# Fitting a minibinder to an MmoB/DmpM family protein

The starting design is an 86-residue minibinder of strands and helices, with no well-defined position on its target, an MmoB/DmpM family protein from Nevskiaceae. All structures and effects described here are a prediction model's expectations rather than measurements, and real binding may differ.

Target sequence: MSDVTSAIWKESHKVTAKLINGADAEAIAAVMSAAHPDLVVKDFGSYLALERERELIFRLADIAEELGHKFEVPDFLTVLASYTGQVDVQDDTVSITEFAA

Starting binder: SDYLTLFFEKDKEKDTYVLEIDFNGKEAEIESKSIDELKEKLLEVIKQNPEAEKFLKKFGLDEAFFEKLDDSTFGEGFIIDVQSED

A model of the two together, with the target as the first chain:
Amino acid sequence: MSDVTSAIWKESHKVTAKLINGADAEAIAAVMSAAHPDLVVKDFGSYLALERERELIFRLADIAEELGHKFEVPDFLTVLASYTGQVDVQDDTVSITEFAA
Amino acid sequence: SDYLTLFFEKDKEKDTYVLEIDFNGKEAEIESKSIDELKEKLLEVIKQNPEAEKFLKKFGLDEAFFEKLDDSTFGEGFIIDVQSED
Repeated sequence: MSDVTSAIWKESHKVTAKLINGADAEAIAAVMSAAHPDLVVKDFGSYLALERERELIFRLADIAEELGHKFEVPDFLTVLASYTGQVDVQDDTVSITEFAA
Repeated sequence: SDYLTLFFEKDKEKDTYVLEIDFNGKEAEIESKSIDELKEKLLEVIKQNPEAEKFLKKFGLDEAFFEKLDDSTFGEGFIIDVQSED
């Protein structure tokens, strides 16, 4: 085991959602940015990455209001290309939370 | 279950290539202005975590794969996400 090895790899409390970029992803990012000043949004062209410490909570009714049409769990899961964390799906929310230590 | 995510990006402010790795909640980030240097750092970082290295090789993400990375890999944003059940 090397001291350099320990310094490079670190525990992370960051939760990430990578969304397929488009109108849905832009609306999700707008809603989430307005609700969470600490949210980091990164645009990589094909994907929009949302990053936050410990949790991302997506309230689908708020996203539907931003889009101007229905936006339900299956629609959200279609846009969600990748994530880091534990996903919990309820009727009107999708939550991504950090893994338990 | 185990998971590993690779995220390839460009930092537009620094004009650098960035590669983020997450293996089971342990994170490493590699940054360089040169893809060749980034590849060298990546191989060193992977070797420092034998469990991550073994997992990567299981999915064909080995030295030969990383040798093929180029500017286009980072220019469009690129995600590799692999997961093992059980």

Each candidate is built on the current lead, the best design so far, and compared with it. Its substitutions carry forward only if it takes the lead.

## The binder's strands and loops

The first candidate makes F23->Y in the binder's second strand and K26->R in its third. Without a settled pose, neither original residue has a known partner. Predicted binding is about the same, and the binder's placement stays uncertain.

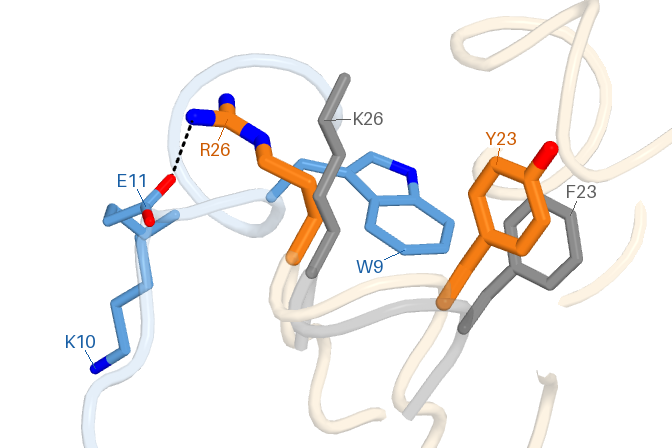
Binder substitutions K26->R and F23->Y, with old side chains in gray, new ones in orange, and target W9, K10 and E11 in blue. Throughout, dashed lines are the polar contacts of just the one model drawn; the text follows the consensus of the predictions, so the two can differ.

K26->R comes again, with F7->W in the first strand, G25->V in a loop and Q48->E in the first helix. This candidate is predicted to bind no better or worse than the start, and it too offers no reliable interface to read.

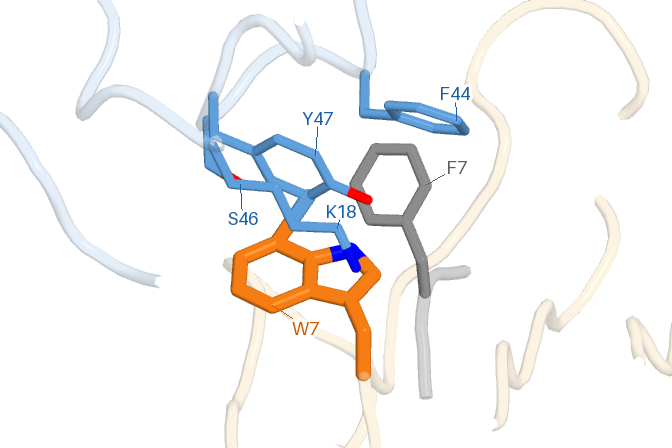
Binder F7->W with target K18, F44, S46 and Y47.

Next are Y3->W and A28->I in the strands, plus N49->Y and E76->S in loops. Predicted binding hardly changes, although contacts now emerge. Binder W3 rests against target T84 and F99, and the binder S76 backbone hydrogen-bonds to target S46. Binder I28 lies along target A7, I8 and W9, and binder Y49 meets the same tryptophan. A definable pose is evidently not enough for a gain.

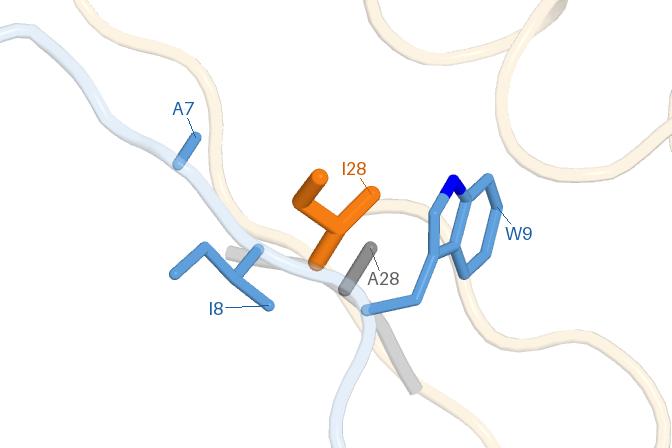
Binder A28->I with target A7, I8 and W9.

Still on the unplaced starting design, F7->Y and I21->Y put tyrosines in the strands, while N49->L and G77->M add hydrophobic side chains to loops. The result is predicted to bind worse. There is no dependable pose to explain why.

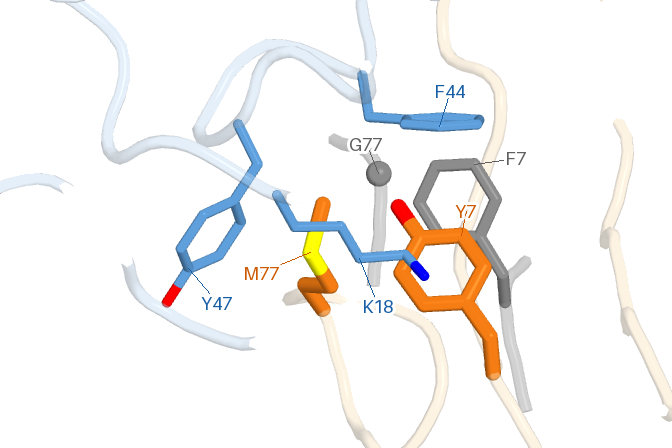
Binder F7->Y and G77->M with target K18, F44 and Y47.

E9->F and D22->L replace two acidic strand residues, again alongside K26->R. This candidate is predicted to bind better and becomes the current lead. The binder now has a definite seat: its F9 lies against target F44, its R26 against target W9, and its L22 grazes target S12, K14 and T84. Phenylalanine and the flat end of arginine both suit aromatic partners. Since earlier candidates with R26 gained nothing, one or both of the acid replacements probably contribute.

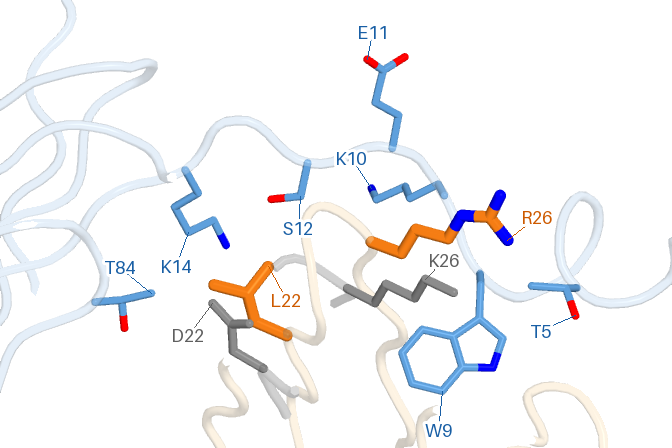
Binder K26->R and D22->L with target W9, K10, S12, K14 and T84.

## The target's sheet and N-terminal segment

In the current lead, binder F7 contacts target F44, binder F23 contacts target W9, and binder I79 contacts target K18. With F7->Y, F23->L and I79->L, the design is predicted to bind about as well. Both leucines keep the old partners, while the tyrosine contacts and hydrogen-bonds to target T16. Gains elsewhere come with lost hydrogen bonds to target S12 and S46, so this may be an even trade.

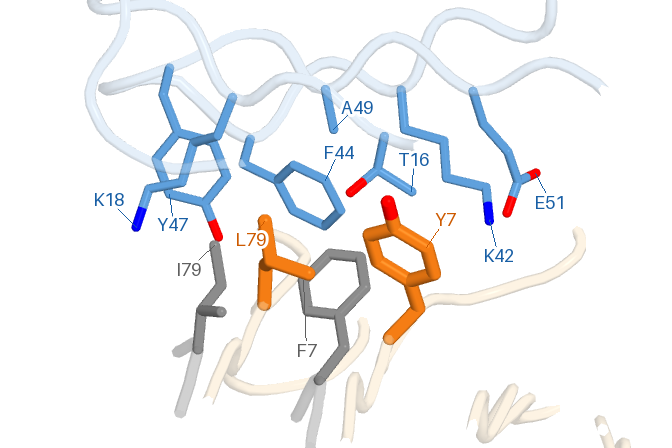
Binder F7->Y and I79->L with target T16, K18, F44 and Y47.

Another candidate combines A28->V, Q48->K, L56->F and D81->E. Binder A28 touches target W9, and binder Q48 lies against target V4 and I8, with a backbone hydrogen bond to target T5. Binder L56 has no consistent partner, and binder D81 only brushes target Y83 and T84. Predicted binding stays level. The valine reaches target A7, I8 and W9, and the glutamate hydrogen-bonds to target S82, but the lysine gives up the glutamine's contacts and the phenylalanine finds none. Gains and losses may cancel.

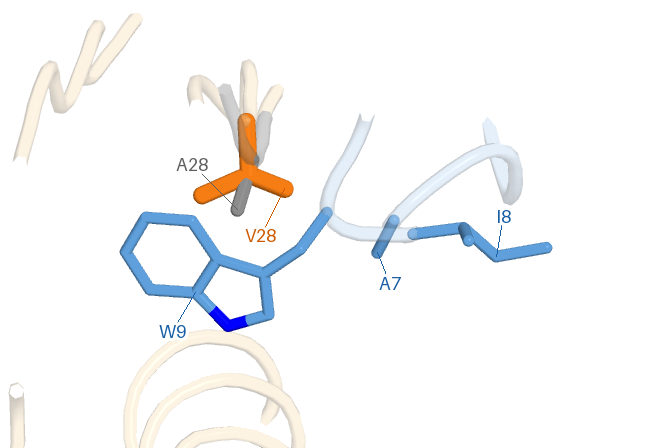
Binder A28->V with target A7, I8 and W9.

L22->E, G25->D and Q48->N alter the loosely engaged leucine, a glycine whose backbone pairs with that of target S12, and the same helix glutamine. Again there is little predicted difference. Binder E22 hydrogen-bonds to target T84, and the backbone bonds at the other two positions survive. Possibly offsetting the new bond, binder D25 sits near the like charge of target E11, and binder E20 loses its salt bridge to target K14.

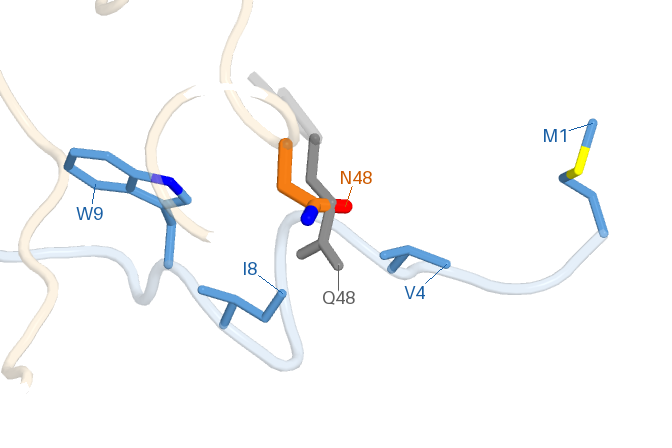
Binder Q48->N with target M1, V4, I8 and W9.

D81->A comes alone, trimming the fourth-strand aspartate that skims target Y83 and T84. It is predicted to bind better and takes the lead. The alanine only just reaches target Y83, so the likely benefit is removing a charge that has no good partner and is costly to take out of water. The earlier glutamate kept that charge. Contacts also shift elsewhere: binder E76 trades a hydrogen bond to target S46 for contacts with target K18 and Y47, and binder E20 loses a salt bridge to target K42.

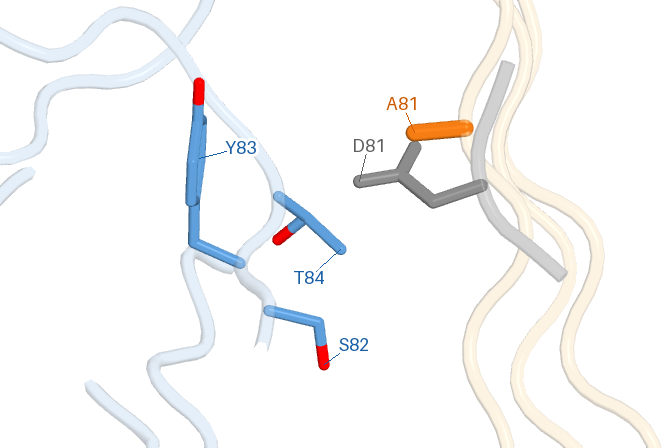
Binder D81->A with target S82, Y83 and T84.

E27->M and A28->V change neighbors in the third strand. Binder E27 pairs backbones with target K10, hydrogen-bonds to target S12 and forms a salt bridge with target K14, while binder A28 touches only target W9. Predicted binding improves, making this the current lead. The methionine keeps the backbone bond and lies against target S12 and K14 without the polar links. The valine spans target A7, I8 and W9. A branched, strand-favoring side chain on this hydrophobic stretch is a plausible source of the gain, though the two substitutions are not separated here.

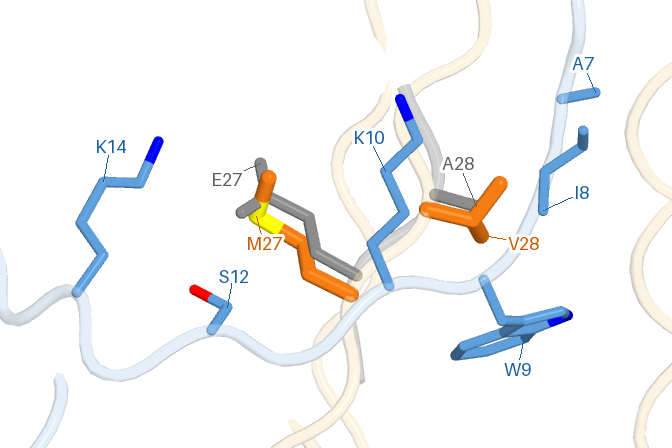
Binder E27->M and A28->V with target A7, I8, W9, K10, S12 and K14.

## Around target Y47, K14 and W9

Binder Y3 rests on target F99, while binder E76 lies against target Y47 and hydrogen-bonds through its backbone to target K18. With Y3->A and E76->T, the candidate is predicted to bind far worse. The alanine still touches target F99, but the threonine scarcely reaches either partner. A loosened loop, the loss of aromatic surface, or both could be responsible.

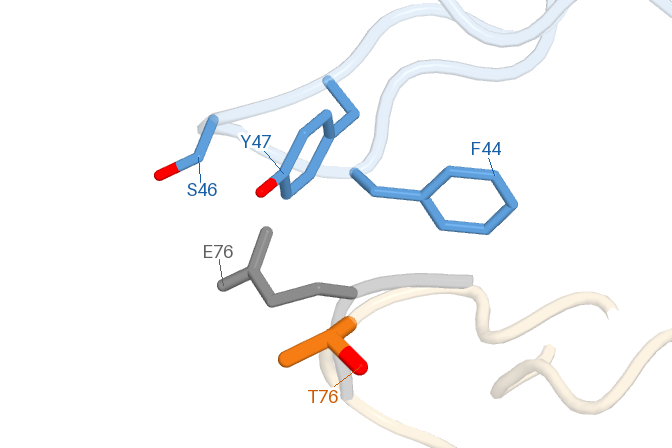
Binder E76->T with target F44, S46 and Y47.

E76->V changes the same loop residue, together with E20->L. Binder E20 forms a salt bridge with target K14, though it also sits near the acidic target E51. Much worse binding is predicted. The leucine merely grazes target K14, and the valine has no stable contact. Like threonine, valine branches close to the backbone and may suit this loop poorly, but the lost salt bridge is an equally reasonable suspect.

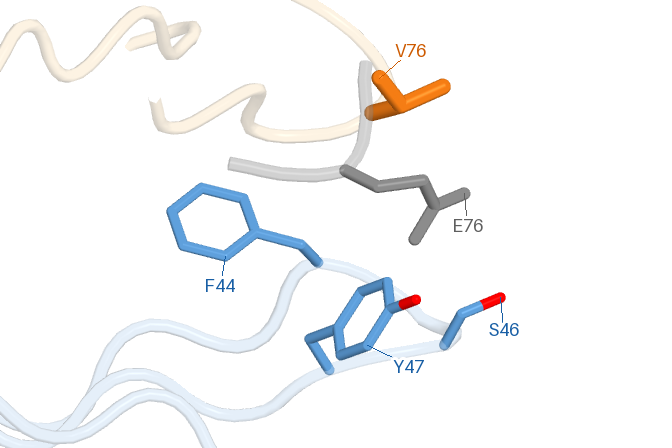
Binder E76->V with target F44, S46 and Y47.

E76->V also appears with V45->W, Q48->M and G75->Y. Binder V45 touches target A7 and makes a backbone hydrogen bond to target W9. Binder Q48 now bonds to the target A7 backbone and touches target W9, and binder G75 skims target F44. This candidate is predicted to bind far worse. Binder W45 and M48 both contact the target tryptophan, but their hydrogen bonds are gone, and binder Y75 and V76 make only glancing contact. Binder I21 and R26 lose contacts too, suggesting that the extra bulk disturbs the seat of target W9.

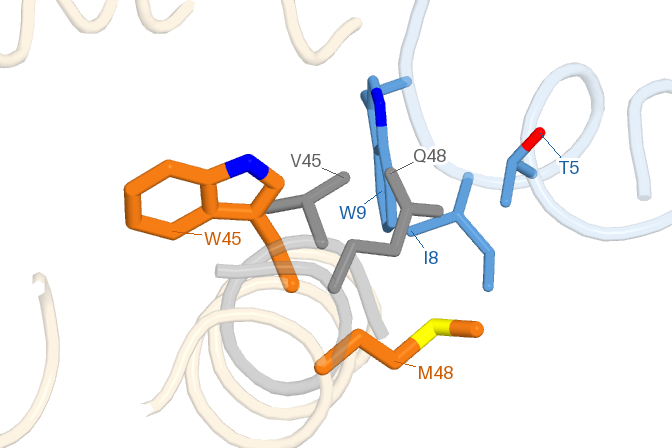
Binder Q48->M and V45->W with target T5, I8 and W9, the old binder overlaid on the new pose.

E20->F replaces the partner of target K14, while F23->L, I46->V and N49->Q alter residues touching target W9, the isoleucine only lightly. The prediction is for much worse binding. Binder L23 and Q49 keep their contact, V46 falls away, and F20 lies against the target lysine with no charge to offer it. Both candidates lacking binder E20 do badly, which points to its salt bridge, although neither isolates it.

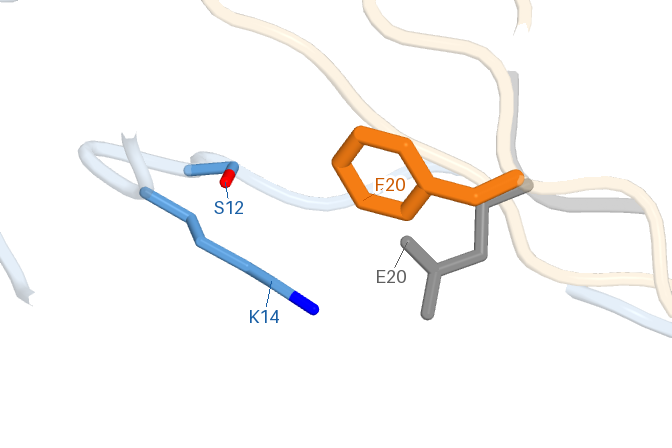
Binder E20->F with target S12 and K14.

The next set is E29->W, I30->L, V45->F and G77->R. Binder E29 and I30 brush target A7, binder V45 engages target A7 and W9, and the binder G77 backbone hydrogen-bonds to target K18. Predicted binding falls sharply, and the binder no longer has a definite position. Crowding of the target's N-terminal segment or loss of glycine's flexibility could do this, but no contacts remain to check.

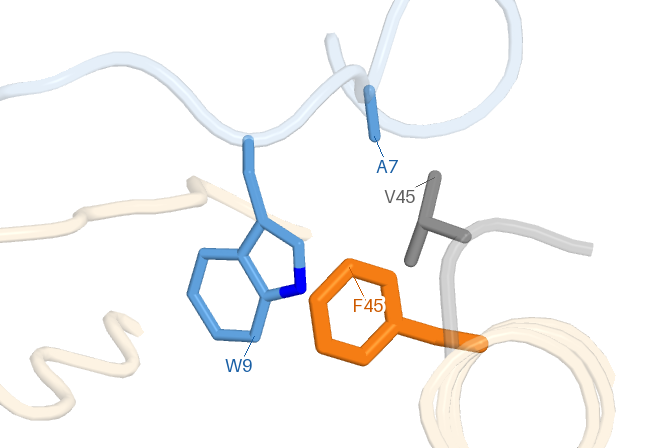
Binder V45->F with target A7 and W9.

## The binder's third strand and its neighbors

T5->I, F23->Y and V28->A change a threonine touching target T84, a phenylalanine on target W9, and the valine spanning target A7 to W9. The candidate is predicted to bind about as well as the current lead. Binder I5 adds target F99 to its contacts, binder Y23 eases off the tryptophan, and binder A28 loses target A7 and I8. Better packing on the first strand may compensate for poorer packing on the third.

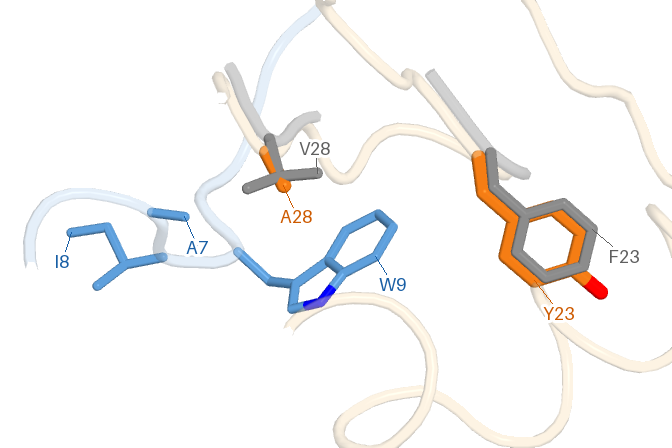
Binder V28->A and F23->Y with target A7, I8 and W9.

T5->I and F23->Y return with M27->E and E29->A, leaving binder V28 in place. Beforehand, binder M27 lies against target S12 and K14, and binder E29 grazes target A7. This combination is predicted to bind better and becomes the current lead. Binder I5 and Y23 behave as in the previous candidate. The restored E27 recovers its hydrogen bond to target S12 and salt bridge to target K14, and binder A29 pairs backbones with target S6. The gain probably reflects these polar links added to the valine's packing. It also suggests that methionine was not essential to the earlier improvement.

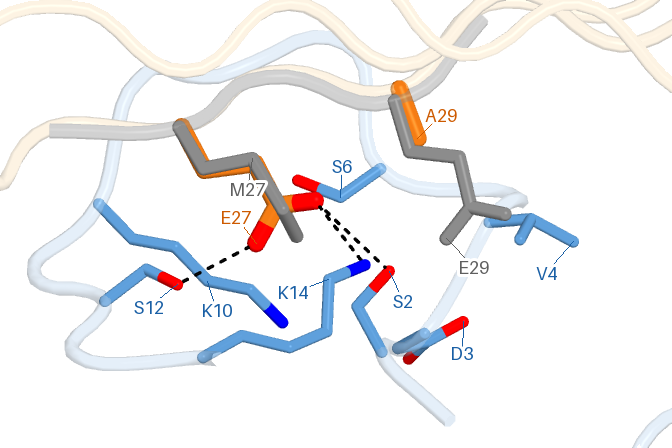
Binder M27->E and E29->A with target S6, K10, S12 and K14.

K12->M, G25->H, E27->F and I30->Y follow. Binder K12 hydrogen-bonds to the backbone of target D43, binder G25 pairs with target S12, binder E27 has the links just described, and binder I30 has no lasting contact. Far worse binding is predicted. The histidine gains hydrogen bonds to target H13 and E98, but the methionine and tyrosine engage nothing, and the phenylalanine keeps only packing and the backbone bond. Binder R26 also loses its bond to the target W9 backbone. Because methionine was tolerated at binder position 27, the lost salt bridge alone is an unlikely explanation, and several losses may add up.

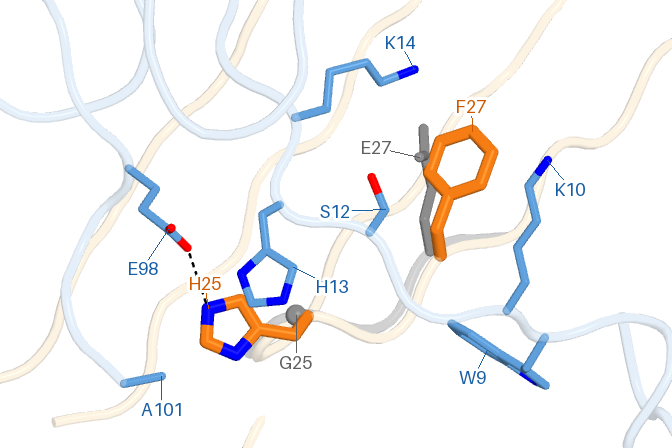
Binder E27->F and G25->H with target K10, S12, H13, K14 and E98.

L22->H replaces a leucine that lightly touches target S12 and K14. Predicted binding is essentially unchanged. The histidine settles against target S12, while a few contacts shift elsewhere. Together with the earlier glutamate, this suggests a tolerant position.

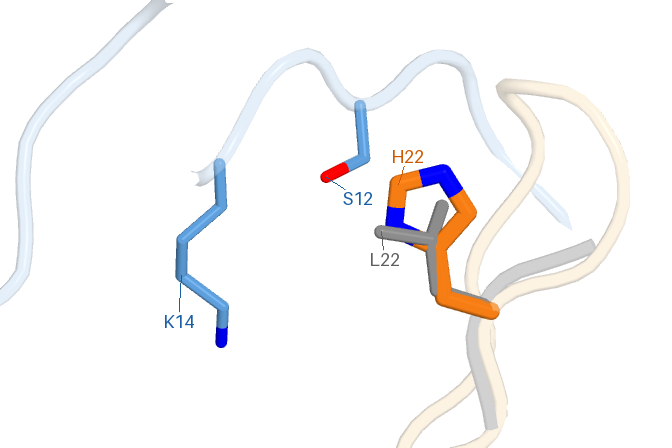
Binder L22->H with target S12 and K14.

## The whole interface

The best design is the current lead, carrying T5->I, E9->F, D22->L, F23->Y, K26->R, A28->V, E29->A and D81->A. It is predicted to bind far better than the start, with a confidently modelled interface.

Final binder: SDYLILFFFKDKEKDTYVLEILYNGREVAIESKSIDELKEKLLEVIKQNPEAEKFLKKFGLDEAFFEKLDDSTFGEGFIIAVQSED

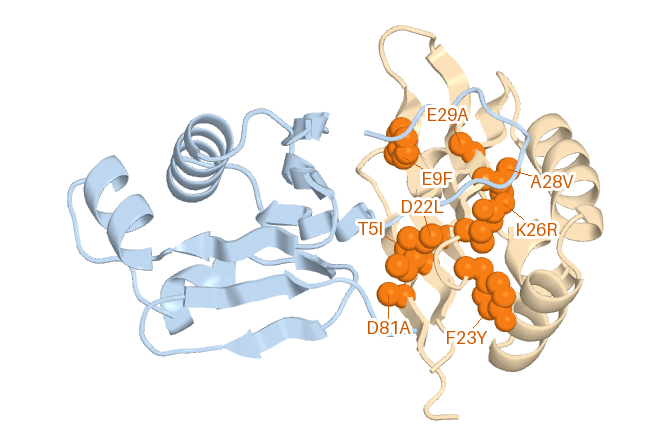
The final complex, with the target in pale blue, the binder in pale orange, and side chains that differ from the start as orange spheres.

The predictions favor a binder that holds the target's N-terminal segment by both backbone and side chains. Binder G25, E27 and A29 pair with the backbones of target S12, K10 and S6. Binder I21, R26, V28, I46, N49 and A52 surround target W9, with a compact, branched hydrophobic residue at position 28 also covering target A7 and I8. Along the binder's first strand, aromatic or hydrophobic side chains are favored: Y3 and I5 against target F99, and F7 and F9 against target F44.

Acidic residues appear most useful where they have partners, as binder E20 and E27 do in target K14, and binder E76 does around target K18, S46 and Y47. At binder position 81, a small neutral residue is preferred. The predictions argue against hydrophobic replacements for binder E20, short branched residues at 76 and large aromatics at 45, though each warning comes from candidates carrying several substitutions.